Substitutions in a minibinder against a bacterial RNA 2',3'-cyclic phosphodiesterase

An arginine stands on one strand of this bacterial RNA 2',3'-cyclic phosphodiesterase, offering both a positive charge and a long side chain for a 64-residue minibinder to lie against. All structures and binding effects described here are inferred by computation, and none is measured.

Target: MRLFIAIDLPEDWKRLLAQPETSIGWLGRGVKWVDPHSTHLTLKFLGEVEEKMLPDIQAGMATACREVESFSMQLKGTGVFPNAKMPRVYWVGIDAPPNLMTLQARIEQEMETLGFEKEERAFKPHLTLARIKDPAGKQRMTEALLSYKIESGAVTVRETLLMRSHLSSEGARYEAMWRCPLGTPATS

Starting binder: SRRRRRFRRILRALARYSPGLSDGELRFIARRYERRGGDINPNDLDDEQWEIVRDVIAALEAAE

In silico complex, binder last:
Amino acid sequence: MRLFIAIDLPEDWKRLLAQPETSIGWLGRGVKWVDPHSTHLTLKFLGEVEEKMLPDIQAGMATACREVESFSMQLKGTGVFPNAKMPRVYWVGIDAPPNLMTLQARIEQEMETLGFEKEERAFKPHLTLARIKDPAGKQRMTEALLSYKIESGAVTVRETLLMRSHLSSEGARYEAMWRCPLGTPATS
Amino acid sequence: SRRRRRFRRILRALARYSPGLSDGELRFIARRYERRGGDINPNDLDDEQWEIVRDVIAALEAAE
Repeated sequence: MRLFIAIDLPEDWKRLLAQPETSIGWLGRGVKWVDPHSTHLTLKFLGEVEEKMLPDIQAGMATACREVESFSMQLKGTGVFPNAKMPRVYWVGIDAPPNLMTLQARIEQEMETLGFEKEERAFKPHLTLARIKDPAGKQRMTEALLSYKIESGAVTVRETLLMRSHLSSEGARYEAMWRCPLGTPATS
Repeated sequence: SRRRRRFRRILRALARYSPGLSDGELRFIARRYERRGGDINPNDLDDEQWEIVRDVIAALEAAE
């Protein structure tokens, strides 16, 4: 099974993430815009995993999630990887308290004990909007993207998902295998 | 060994053409590309990963 650990996005965020293509996509060619309904905030890619490992993965997720209180996050601005002069990826940022970084780090730690290699690069929470094959001729679109104002209301993150990818000639389909709640504040 | 050098070359190419992918994703793609002798089943990858692999293959072939 092909698995990853993620935070799901609310439907109004998916609508917001669709707007940049409509507004600025006409400024250039050779850009592959991501379907927002396929978008998740990925915390850990697990790769190909044997079904017998599911109980251990779920237990590790529960350990990591239980120690992190639910938190609010919101969309925060736009960006380009690696840089505006050589654009490869257009993205939207995430503004969140330290809980998000702590959650990702704890998931990494628990998955490492199960044999999943740790990331060497720092976790940079973002949502991919588009990928660019050829950065030539993208200056106007990149400037428009970096000036594009995107704002959301705050969303409360209460759980993580164990996600499965079903890949076929018709594309990817995503299934939530299991939902792992975060810790709740002690008071009601 | 020659296999380890090829694997590292593939990883560097993937990282350059897709700076948004995680290390785990890069390793997954590179292992499948190497294991299949420089070929990848598109059904093993999502649309983003598949497009990145096509770009890497094109770049590696142009360098030869």

That arginine is the target's R131, met by E48, E51 and I52 on the binder's third helix. The binder's second helix lies across target F45 and the loop from E117 to R121. Each variant builds on the best design so far and is compared with it.

How would binding shift if the binder took on F28→L/E51→D?

Result: It is predicted to weaken. Binder F28 rests against target R2, F45 and G47, while E51 forms salt bridges with target K32 and R131. The variant has no reliable modelled pose. Losing the ring or shortening the acid could each be responsible.

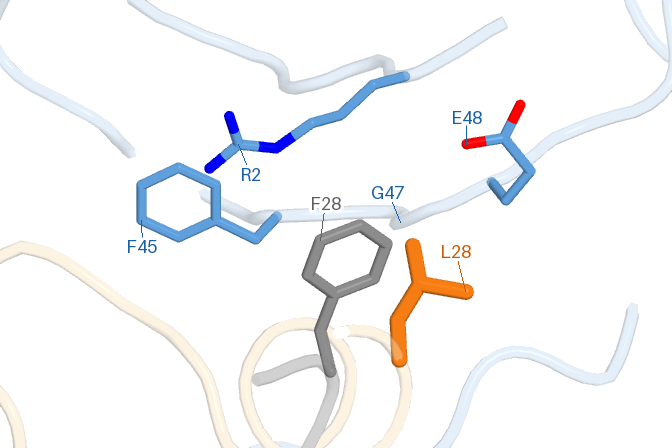
F28→L beside target R2, F45, G47 and E48, with the old side chain gray, the new one orange and target residues blue. Here and below, any dashes link polar atoms that lie close in one sampled model; the text counts only contacts that most of the models share.

Were the binder to carry G20→I/D46→N, how would it fare?

Result: Likely worse. Binder G20 grazes target F81, V89 and H126, and D46 grazes target R2, L167, A172 and Y174. The variant cannot be placed with confidence. A branched side chain might crowd the first spot, and an amide gives up charge near an arginine at the second.

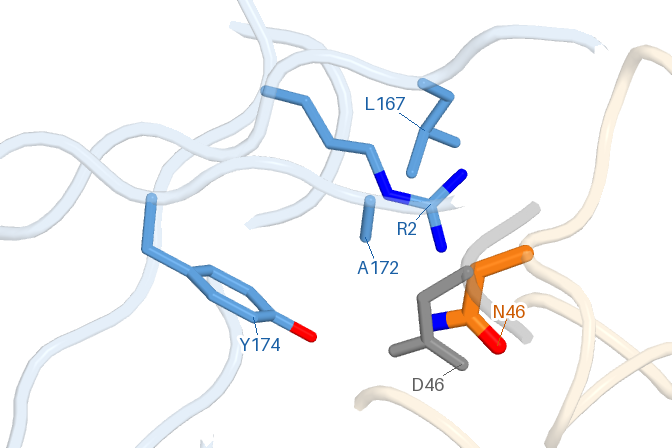
D46→N with target R2, L167, A172 and Y174.

Is N43→S/L45→F an upgrade for binding?

Result: No, it is predicted to be a sideways move, and is not kept. Binder N43 lies against target S168 and hydrogen-bonds to the S169 backbone, whereas serine only brushes target L167. Phenylalanine at 45, like leucine, just reaches target R2 and L167. The asparagine's contacts appear dispensable in this pairing.

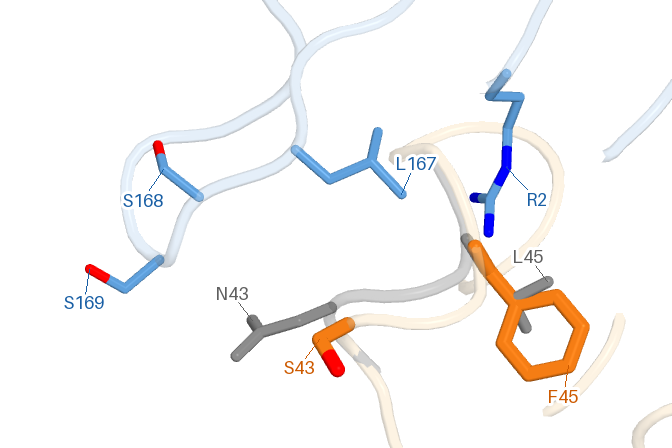
N43→S/L45→F with target R2, L167, S168 and S169.

Good or bad for binding: R27→Y/E51→D?

Result: Bad, by prediction. Binder R27 forms a salt bridge with target E117 that tyrosine cannot make, and no dependable pose emerges. E51→D is shared with the first variant, which makes it a suspect, but it is never tried alone.

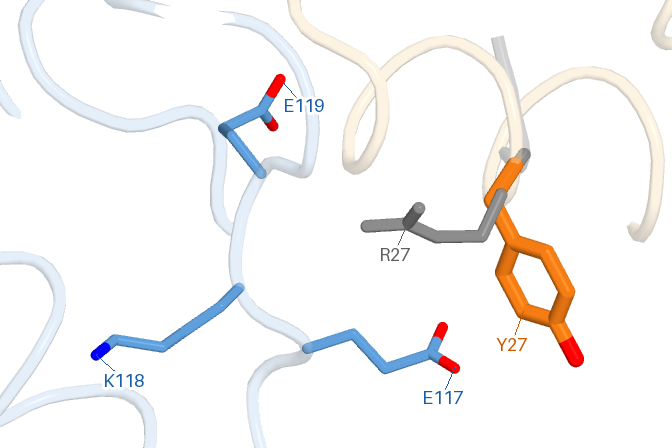
R27→Y, laid onto the earlier design's pose, with target E117, K118 and E119.

Following G20→D/P42→R, how does the binder compare?

Result: It is expected to bind better, and both substitutions carry forward. Where glycine makes only glancing contact, binder D20 fits against target F81, V89 and H126, hydrogen-bonds to T128 and forms a salt bridge with R131. Binder R42 skims target S168, where proline has no steady partner. The aspartate's contacts offer an explanation, though its share is not isolated.

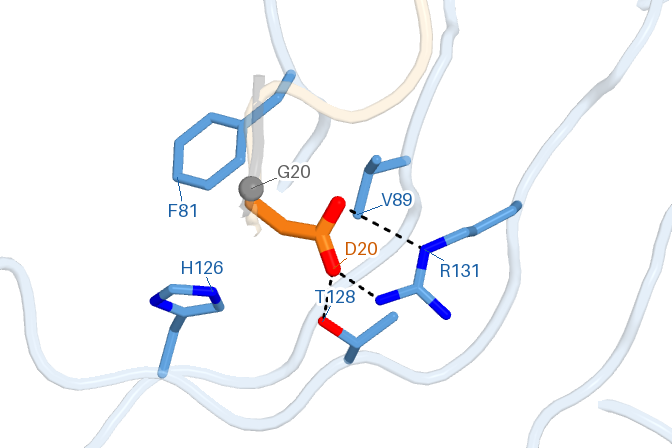
G20→D with target F81, V89, H126, T128 and R131.

What would happen to binding with L21→E?

Result: It would likely weaken greatly. Binder L21 hydrogen-bonds through its backbone to target R121. Glutamate has the same backbone, yet the variant has no trustworthy pose, so that contact does not explain the loss. Perhaps leucine's nonpolar side chain holds the binder's loop in shape.

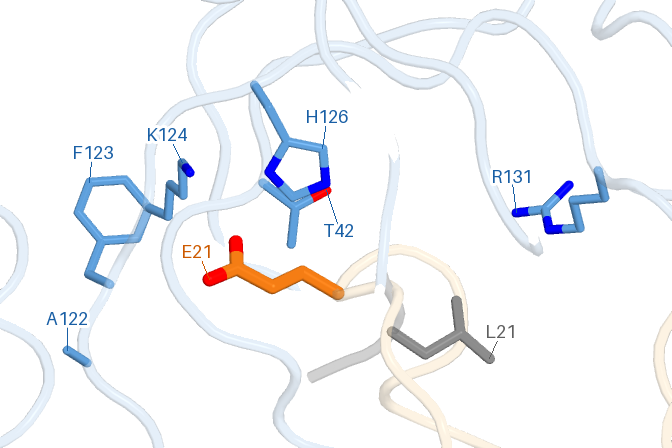
L21→E with target T42, A122, F123, K124, H126 and R131.

How would a binder carrying F28→Y/L45→Y fare?

Result: Likely far better, and both tyrosines are kept. Binder Y28 retains the ring's contacts with target R2, F45 and G47, and Y45 stays at the fringe of target R2 and L167. The visible changes lie elsewhere: binder D46 gains a salt bridge with target R2, binder R32 no longer sits near that like charge, and binder R42 settles against target S169. A few other contacts lapse. The pair may improve the seating around R2, but neither tyrosine can be credited alone.

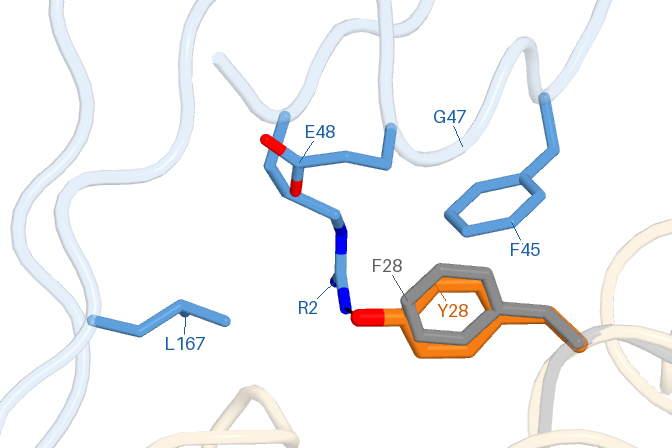
F28→Y with target R2, F45, G47, E48 and L167.

Does D46→E count as an upgrade?

Result: No, it is a predicted downgrade. The longer glutamate still lies against target R2, reaches L167 and hydrogen-bonds to S165, but it loses the aspartate's salt bridge with R2. The position of the charge seems to matter more than the extra contact.

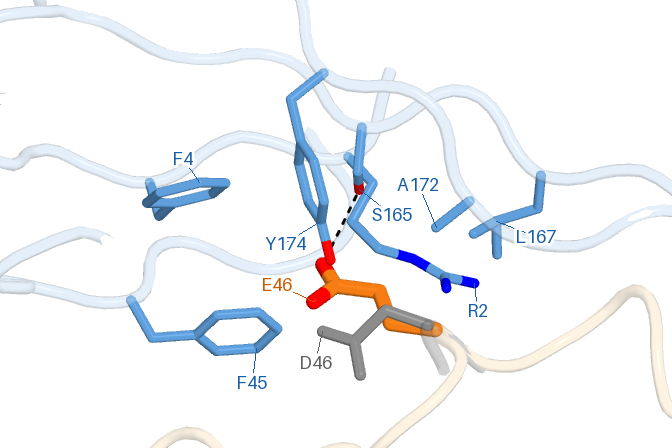
D46→E with target R2, F4, F45, S165, L167, A172 and Y174.

Is D20→R/E48→R good or bad for binding?

Result: Very bad, as modelled. Binder D20 and E48 both form salt bridges with target R131. With arginines in their place, no convincing pose is found, plausibly because two attractions become repulsions.

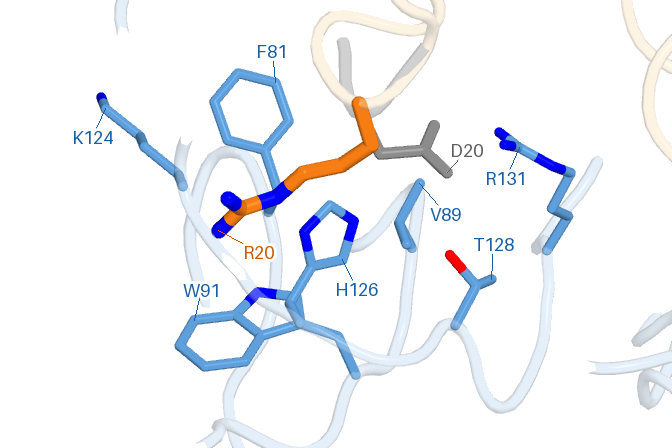
D20→R with target F81, V89, W91, K124, H126, T128 and R131.

After R32→G/R42→Q, where does the binder stand?

Result: It is predicted to bind far worse. Binder R32 loses its salt bridge with target E48, and glutamine at 42 only brushes target S169, against which arginine rests. Glycine may also destabilize the binder's second helix. The pairing leaves these causes unresolved.

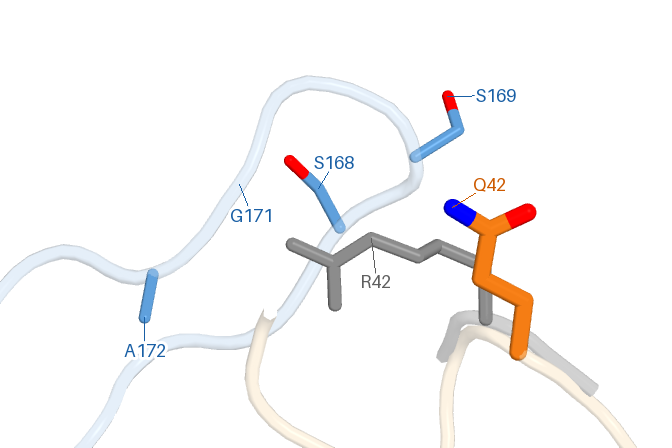
R42→Q with target S168, S169, G171 and A172.

How would binding respond to D20→G/I52→A?

Result: It would probably stay about the same, and the variant is set aside. Binder position 20 gives up its bonds to target T128 and R131, and alanine at 52 scarcely reaches R131. However, binder S18 now hydrogen-bonds to that arginine and binder D55 forms a salt bridge with it, which may compensate. Binder R32's bridge to target E48 also lapses, so that bridge alone is unlikely to explain the previous result.

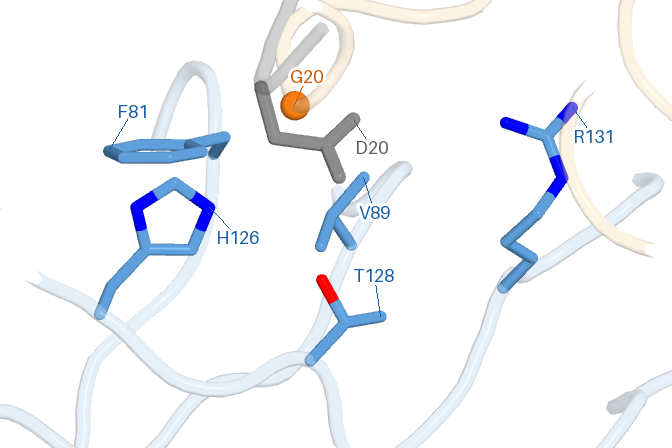
D20→G with target F81, V89, H126, T128 and R131.

Were the binder to carry G24→H, how would it do?

Result: Likely worse. Histidine keeps glycine's backbone hydrogen bond to target E119, adds contact with target F45 and L46, and hydrogen-bonds to the F45 backbone. Meanwhile, binder D23 loses its hydrogen bonds to the backbone of target E120 and R121, and binder R27 no longer rests against target E117. The added bulk seems to push its neighbours out of place.

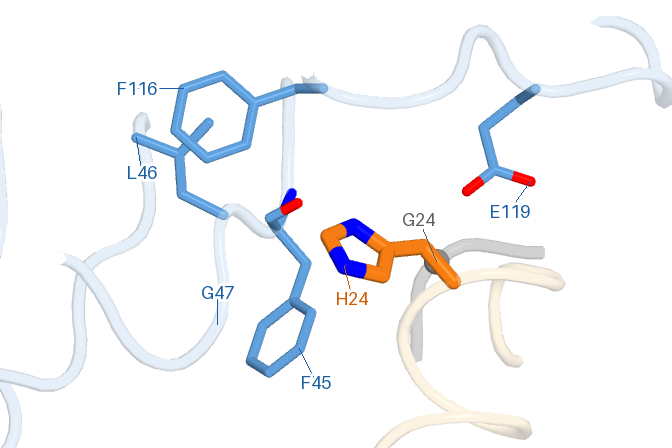
G24→H with target F45, L46, G47, F116 and E119.

Is R16→E an upgrade on the best design so far?

Result: Yes, it is a predicted upgrade, and it carries forward. Both residues, on the binder's first helix, make only marginal contact with target R88, so the contacts do not explain the gain. Reduced repulsion from R88, or within this arginine-rich helix, is a possibility.

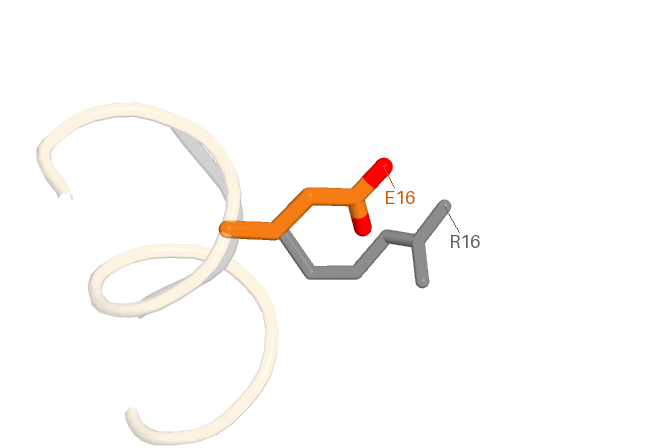
R16→E, with no target residue close enough to be drawn.

Good or bad for binding: D23→Y/I52→D?

Result: Predicted to be very bad. Tyrosine at 23 lies against target E120 and R121, but lacks aspartate's hydrogen bonds to their backbone and its salt bridge with R121. Aspartate at 52, despite its complementary charge, hardly reaches target R131, against which isoleucine fits. Since alanine at 52 is tolerated in another pairing, suspicion falls on the loss of D23 or on the new charge at 52.

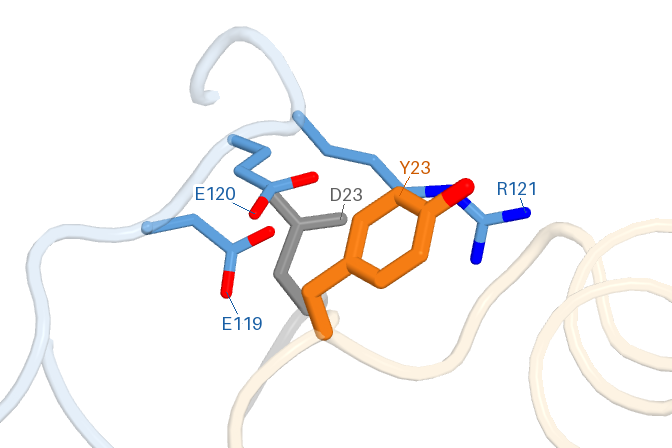
D23→Y with target E119, E120 and R121.

Following E51→R/I52→R, how does the binder compare?

Result: It is expected to bind far worse. Binder E51, by now only grazing target K32, becomes an arginine at the edge of target R131. Binder R52 presses its positive charge close to R131, and binder D20 loses its salt bridge there. Repulsion is a likely cause.

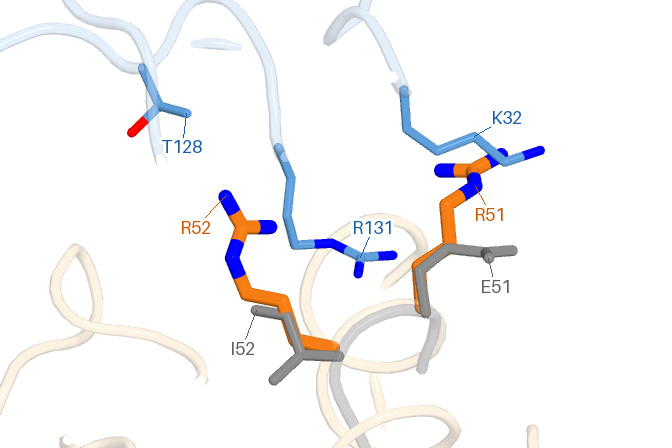
E51→R/I52→R with target K32, T128 and R131.

The best design overall carries R16→E/G20→D/F28→Y/P42→R/L45→Y. It is predicted to bind far better than the starting binder, with a confidently modelled interface.

Final binder: SRRRRRFRRILRALAEYSPDLSDGELRYIARRYERRGGDINRNDYDDEQWEIVRDVIAALEAAE

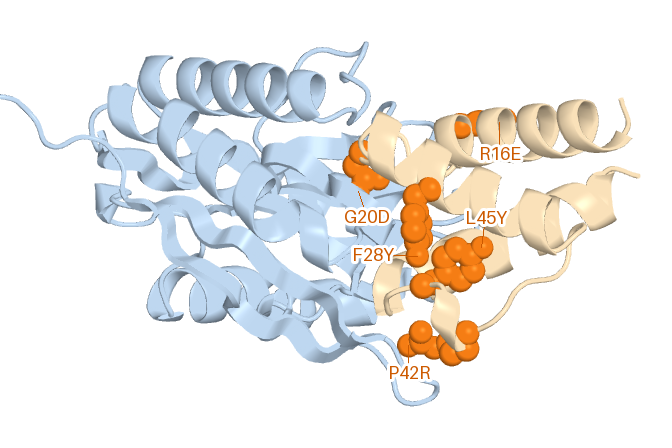
The final complex, with the target pale blue, the binder pale orange and side chains that differ from the start shown as orange spheres.

The predictions favor a binder that meets target R131 with acids, here D20 and E48, although D20 appears replaceable when other polar residues step in. They favor an aromatic ring at binder 28 against target R2, F45 and G47, with tyrosines at 28 and 45 as a pair, and a short acid at 46 for target R2. Along the target loop from E117 to R121, the favored design keeps aspartate at 23, glycine at 24 and arginine at 27, supported by leucine at 21. It also keeps arginines at 32 and 42, facing target E48 and S169, and prefers glutamate to arginine at 16.

The predictions argue against positive charge around target R131, an acid at binder 21, bulk at 24 and a longer acid at 46, even where a larger side chain adds contacts.